# Side-chain requirements of a minibinder for an archaeal GRAM domain

The surface covered by the binder combines short β-strands, an acidic patch and exposed hydrophobic loops on an archaeal GRAM domain-containing protein. The binder has 64 residues and makes contact through helices 1 and 3.

Target sequence: MHDEGNVIMEEDCSEDKLGAGYLVLTGKSLVFYTGKAKVLTFSKDMKKALEVPLQDVKSTRTEGFIIKKLVVELKDGRVYKFGVLNNKKWKDAIDGARAGTGIGAGVGHG

Starting binder: QTMIEKQFEENLKFFRELAERYGSKKLERYVEKLAKNPPSMDPEEASKQMQERMEKAHRLAKEN

All structures and binding effects here are computed and would need experimental confirmation. Each design is compared with the template, the best design up to that point. Mutated residues belong to the binder.

## 1. E55I

E55, in helix 3, rests against target L85. With E55I, the predicted interface is about as good as the template's, and the mutation is dropped. Isoleucine only grazes L85, which may explain why its hydrophobicity adds nothing.

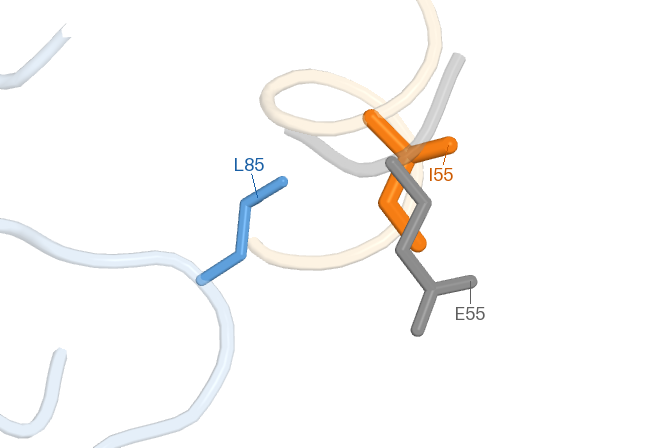
E55I beside target L85, with the old side chain gray, the new one orange and target residues blue. The close-ups each come from a single predicted structure, whose polar contacts are dashed; the description keeps to bonds found in a majority of the models.

## 2. L18A

L18, in helix 1, lies against target D12. L18A is predicted to impair binding severely and is rejected. No reliable bound arrangement emerges, so the new contacts are unknown. Leucine's bulk may support both the interface and the binder's fold.

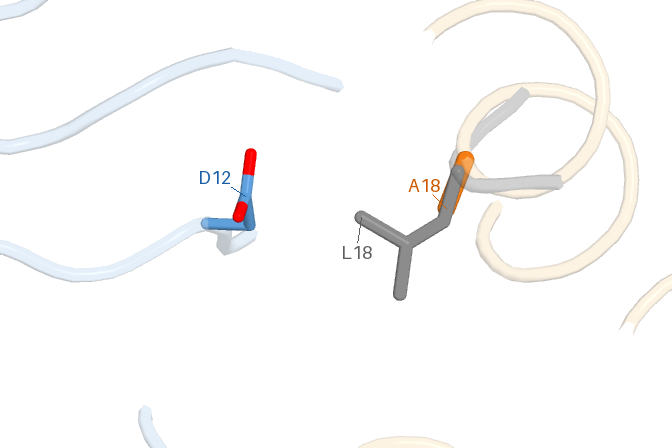
L18A overlaid on the template's pose, with target D12.

## 3. Q7E/Q51Y/M54Q

Q7, in helix 1, contacts target I66 and I67 and hydrogen-bonds to the I67 backbone. In helix 3, Q51 brushes target L85 and M54 packs against it. Together, the mutations render the modelled binder stickier, and this design becomes the template.

E7 hydrogen-bonds to the backbone of target F65, I66 and I67, as suits a carboxylate facing a loop's amides. Y51 packs against L85, while Q54 makes only slight contact. No mutation can be credited individually.

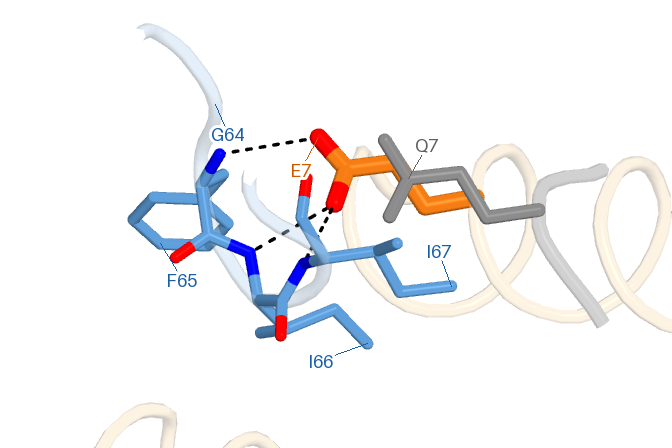
Q7E beside the target loop from G64 to I67.

## 4. E17Q

E17, in helix 1, touches target A20 and hydrogen-bonds to its backbone. E17Q is predicted to stabilize binding and is carried forward. Glutamine keeps both interactions, while binder R21 gains contact with A20. Removing a negative charge near an acidic surface might help, but the contacts offer no clear explanation.

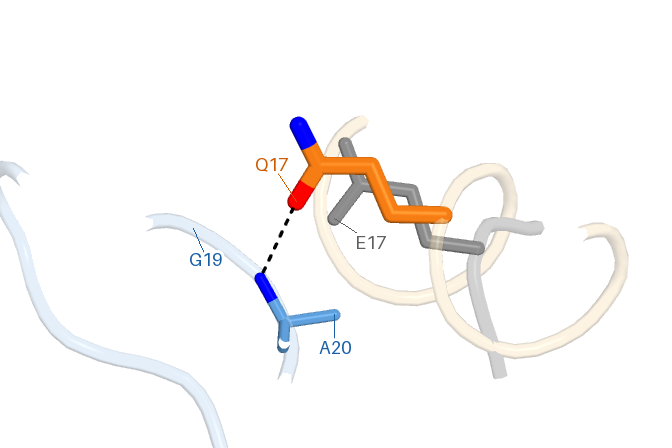
E17Q with target G19 and A20.

## 5. F14E

F14, in helix 1, covers target C13, S14 and A20. The predicted affinity with F14E trails that of the template, which is retained. Glutamate gains a hydrogen bond to S14 and a salt bridge to target K69, but sits near target D16. Charge repulsion and lost aromatic packing probably outweigh the new bonds.

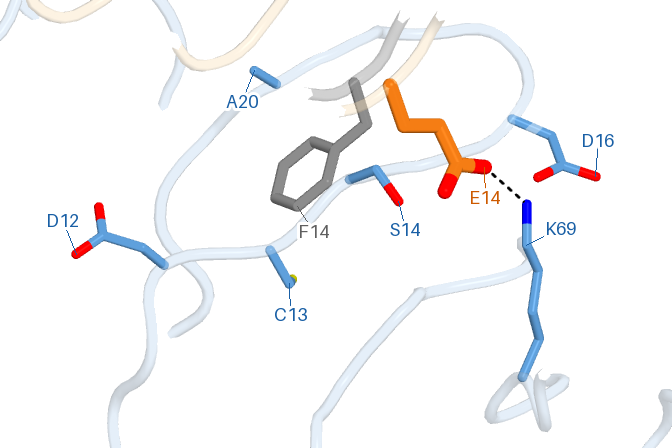
F14E with target C13, S14, D16, A20 and K69.

## 6. E55A

In the current template, E55 makes only marginal contact with target L85. The interface with E55A is predicted to be far worse, and the template stands. Alanine does pack against L85, so the contacts do not explain the loss. Since isoleucine was tolerated earlier, size may matter more than charge.

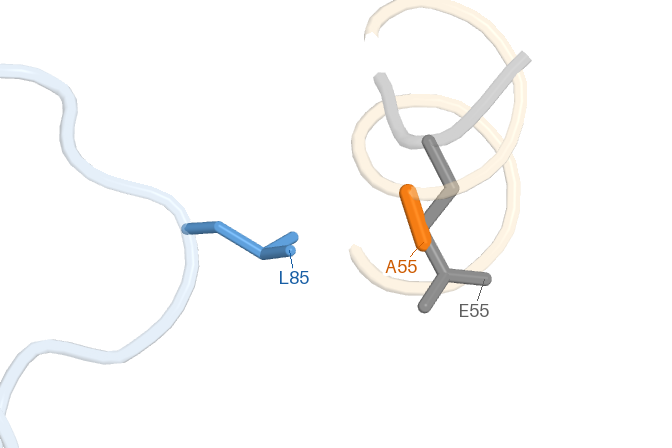
E55A with target L85.

## 7. E7K

E7 hydrogen-bonds to the target backbone from F65 to I67. E7K leaves predicted binding about the same and is not adopted. Lysine loses those bonds but lies along I66 and I67. Its long aliphatic stem may compensate, suggesting that a carboxylate is not essential here.

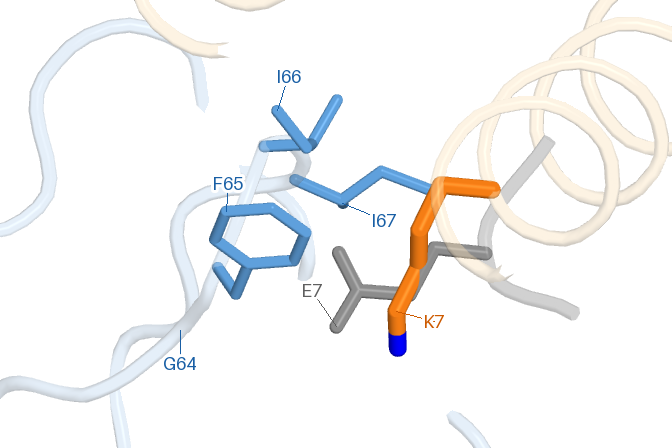
E7K beside target F65, I66 and I67.

## 8. N11S/P43D/S47K

N11, in helix 1, touches target I67. In helix 3, P43 rests on target F65, and S47 contacts target I66 and hydrogen-bonds to its backbone. The combination makes the modelled binder less sticky and is discarded.

S11 has no stable contact, D43 stays against F65, and K47 touches I66 without the hydrogen bond. Poorer fit to this hydrophobic loop is plausible, though the effects cannot be separated.

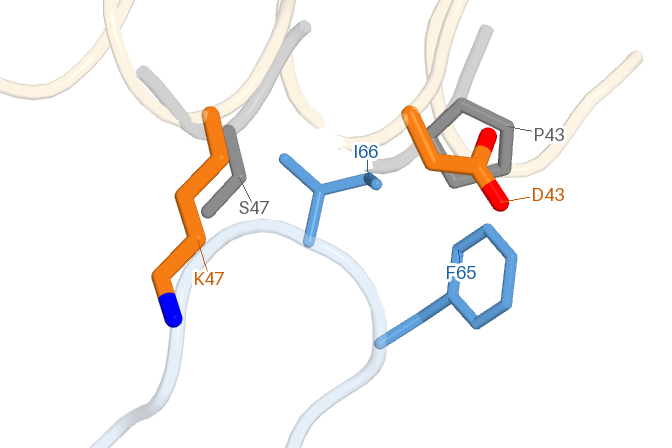
P43D and S47K with target F65 and I66.

## 9. K62F

K62, in helix 3, forms a salt bridge with target D12. K62F is computed to be strongly destabilizing for binding and is rejected. Phenylalanine scarcely reaches D12, and binder R21 loses hydrogen bonds to target G21 and A37. The aspartate probably needs a positive partner here.

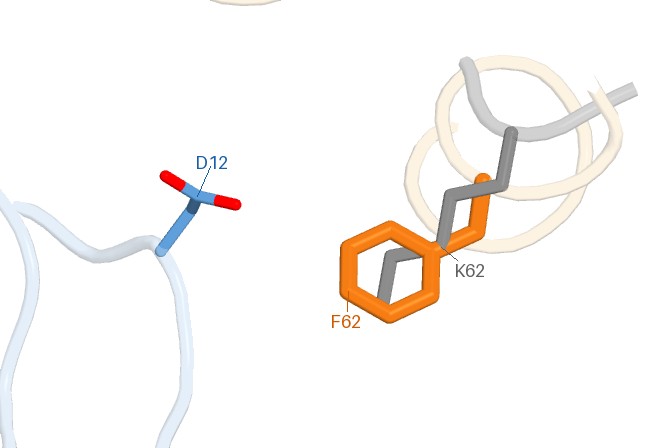
K62F with target D12, the template binder overlaid on the new pose.

## 10. R21F

R21, in helix 1, forms a salt bridge with target D12 and hydrogen-bonds to the backbone of target G21, G35 and A37. With R21F, predicted affinity falls far below that of the template, which is kept.

Phenylalanine packs widely, including against target T34 and M46, but only the backbone-to-backbone bond with A37 survives. Nonpolar contact apparently cannot replace arginine's charge and hydrogen-bond donors.

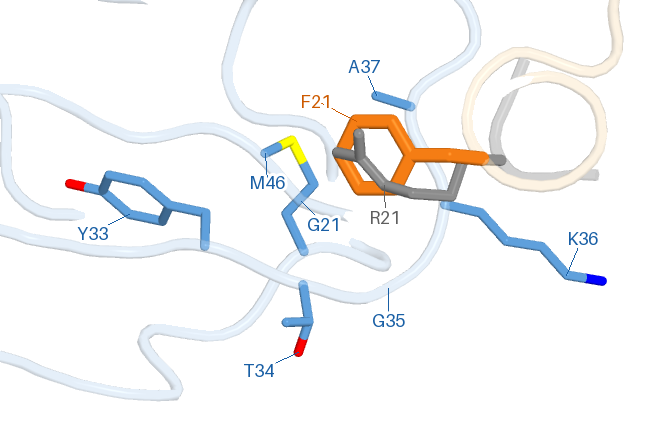
R21F with target G21, T34, G35, A37 and M46.

## 11. S47K

S47, which contacts target I66 and bonds to its backbone, is now mutated alone. The predicted interface with S47K is worse, and the mutation is dropped. The hydrogen bond disappears, as do contacts of binder I4 and P43 with target F65 and of N11 with target I67. Lysine may unsettle the fit around the loop, and could account for the loss in design 8.

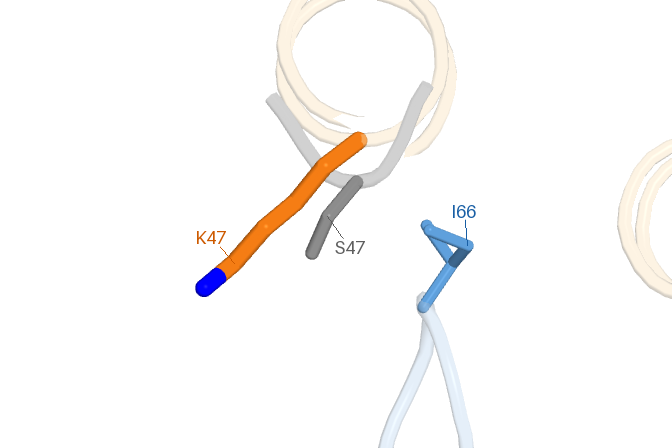
S47K with target I66.

## 12. Y22W

Y22, in helix 1, hydrogen-bonds to target D12 and touches target A37 and K38. Y22W is expected to impair binding and is not retained. Tryptophan keeps the D12 bond and trades contact with K38 for target V39. The larger ring may fit less well, although the contacts leave the cause unclear.

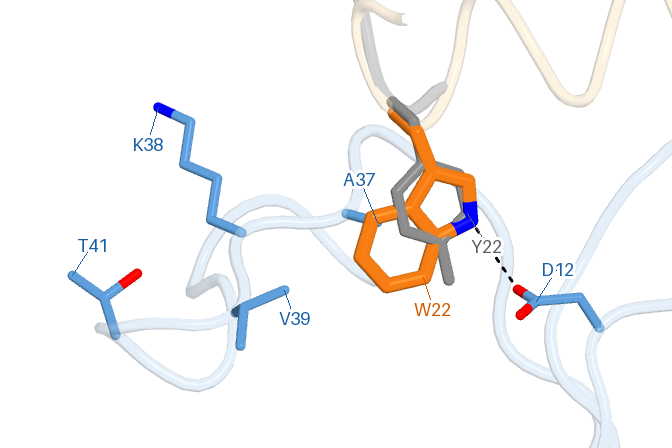
Y22W with target D12, A37, K38 and V39.

## 13. H58R

H58, in helix 3, contacts target D12 and L85 and hydrogen-bonds to the D12 backbone. H58R renders the modelled binder stickier and enters the template. Arginine preserves these interactions and adds a salt bridge to target E11 and a hydrogen bond to the backbone of target G83. Its reach and charge likely suit the acidic patch.

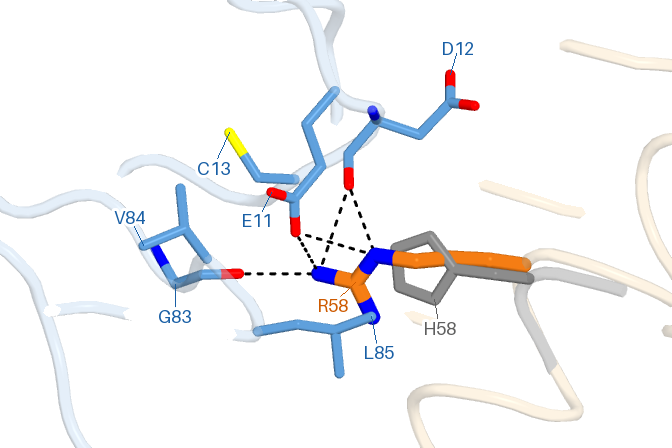
H58R with target E11, D12, G83 and L85.

## 14. Y51E

Y51 packs against target L85. Y51E is predicted to be roughly neutral for binding, and tyrosine stays. Glutamate makes no lasting target contact, so the ring's packing appears to contribute little in this template.

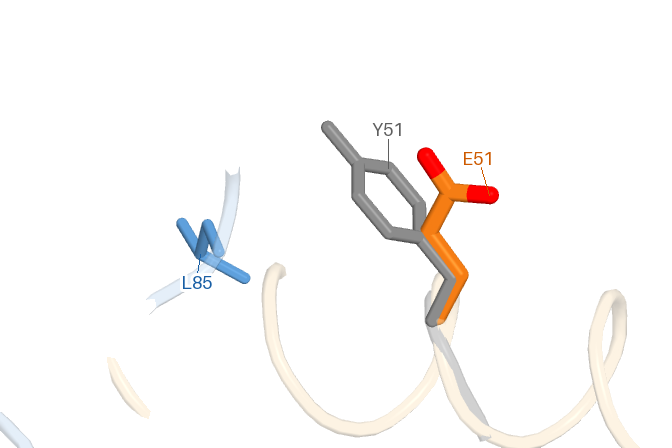
Y51E with target L85.

## 15. S47Q

In this template, S47 only skims target F65 and I66. The predicted affinity with S47Q about equals that of the template, which is unchanged. Glutamine packs against I66 and hydrogen-bonds to the F65 backbone. Set beside S47K, this suggests that a longer side chain is acceptable if it is uncharged or can bond to the loop.

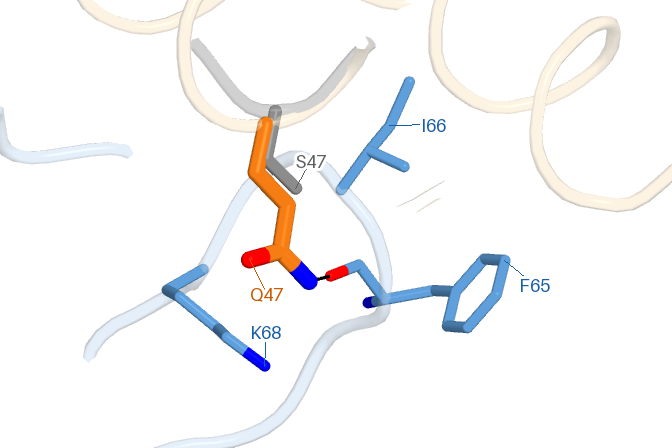
S47Q with target F65, I66 and K68.

## 16. E7D/Q17L/R21Q

E7 bonds to the target's F65–I67 backbone, Q17 bonds to the backbone of target A20, and R21 pairs with target D12. The triple mutant's predicted interface is worse, and it is set aside.

The shorter D7 loses the F65 bond, L17 makes little contact, and Q21 forms backbone bonds but no salt bridge. Losing that charge pair would be consistent with R21F, but any of the mutations may contribute.

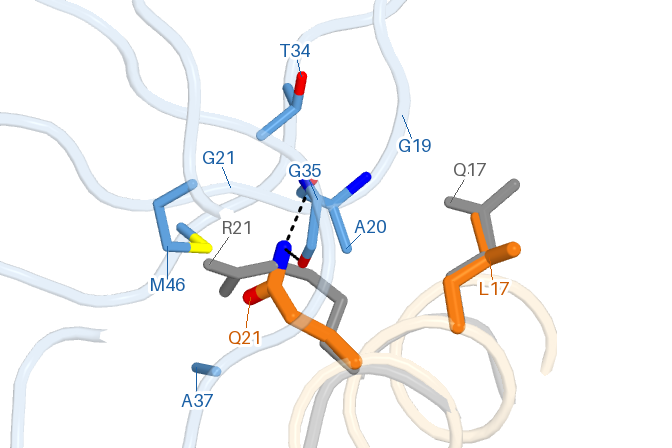
R21Q and Q17L with target G19, A20, G35, A37 and M46.

## 17. Q17E

Q17 hydrogen-bonds to the backbone of target A20. Restoring glutamate hardly moves predicted binding, so glutamine remains. E17 makes the same bond. The advantage seen in design 4 may therefore depend on the surrounding sequence, which now includes R58.

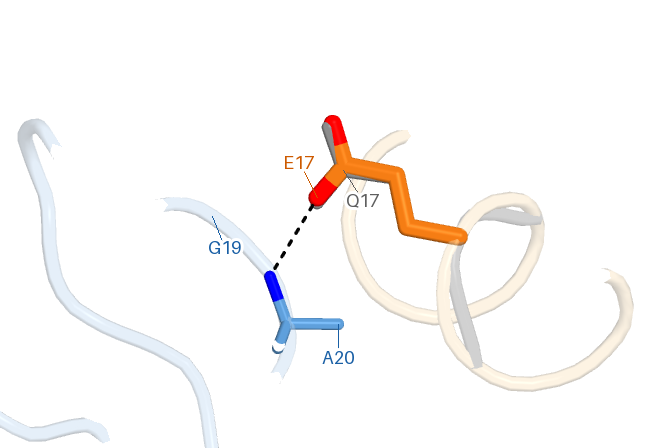
Q17E with target G19 and A20.

## 18. R21I/E55D/R58Y

R21 and R58 form salt bridges with target D12 and E11, respectively, and E55 rests on target L85. These mutations make the modelled binder far less sticky and are rejected.

I21 retains only contact with target A20, D55 still touches L85, and Y58 hydrogen-bonds to E11. The loss of both salt bridges is a likely cause, though shortening residue 55 may also matter.

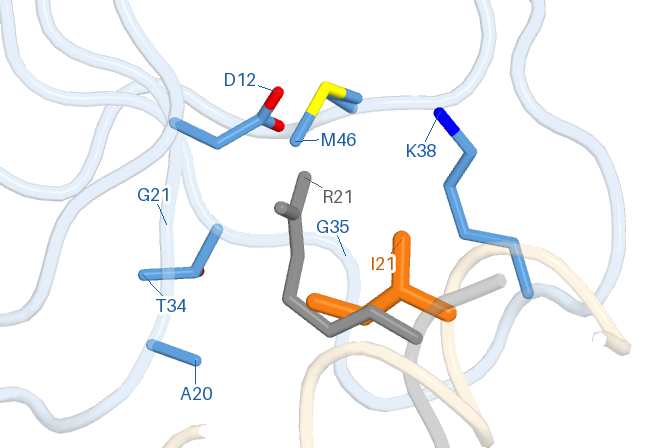
R21I with target D12, A20, G21 and G35.

## What the target favors

The best design comes from design 13 and carries Q7E/E17Q/Q51Y/M54Q/H58R. It is predicted to bind far better than the starting binder, with a confidently modelled interface.

Final binder: QTMIEKEFEENLKFFRQLAERYGSKKLERYVEKLAKNPPSMDPEEASKQMYERQEKARRLAKEN

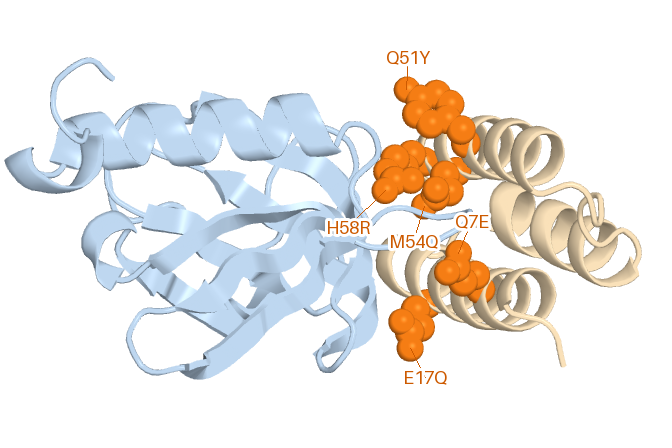
The final complex, with the target pale blue, the binder pale orange and side chains that differ from the start as orange spheres.

The predictions chiefly favor positive, hydrogen-bonding side chains around target E11 and D12, supplied by binder R21, R58 and K62. Beside them, the preferred residues are phenylalanine at binder position 14, leucine at 18 and tyrosine at 22.

The target's F65–I67 loop is covered by binder M3, I4, P43, A46 and M50, with E7 bonding to its backbone. There is some latitude at the edges: position 7 accepts lysine, 47 accepts glutamine, and 17 and 51 accept glutamate.

The predictions argue against replacing the charges at 21 or 62 with aromatic rings, and against alanine at 18 or 55, glutamate at 14, tryptophan at 22 and lysine at 47. They favor keeping the charge pairs and existing packing intact over simply adding contacts.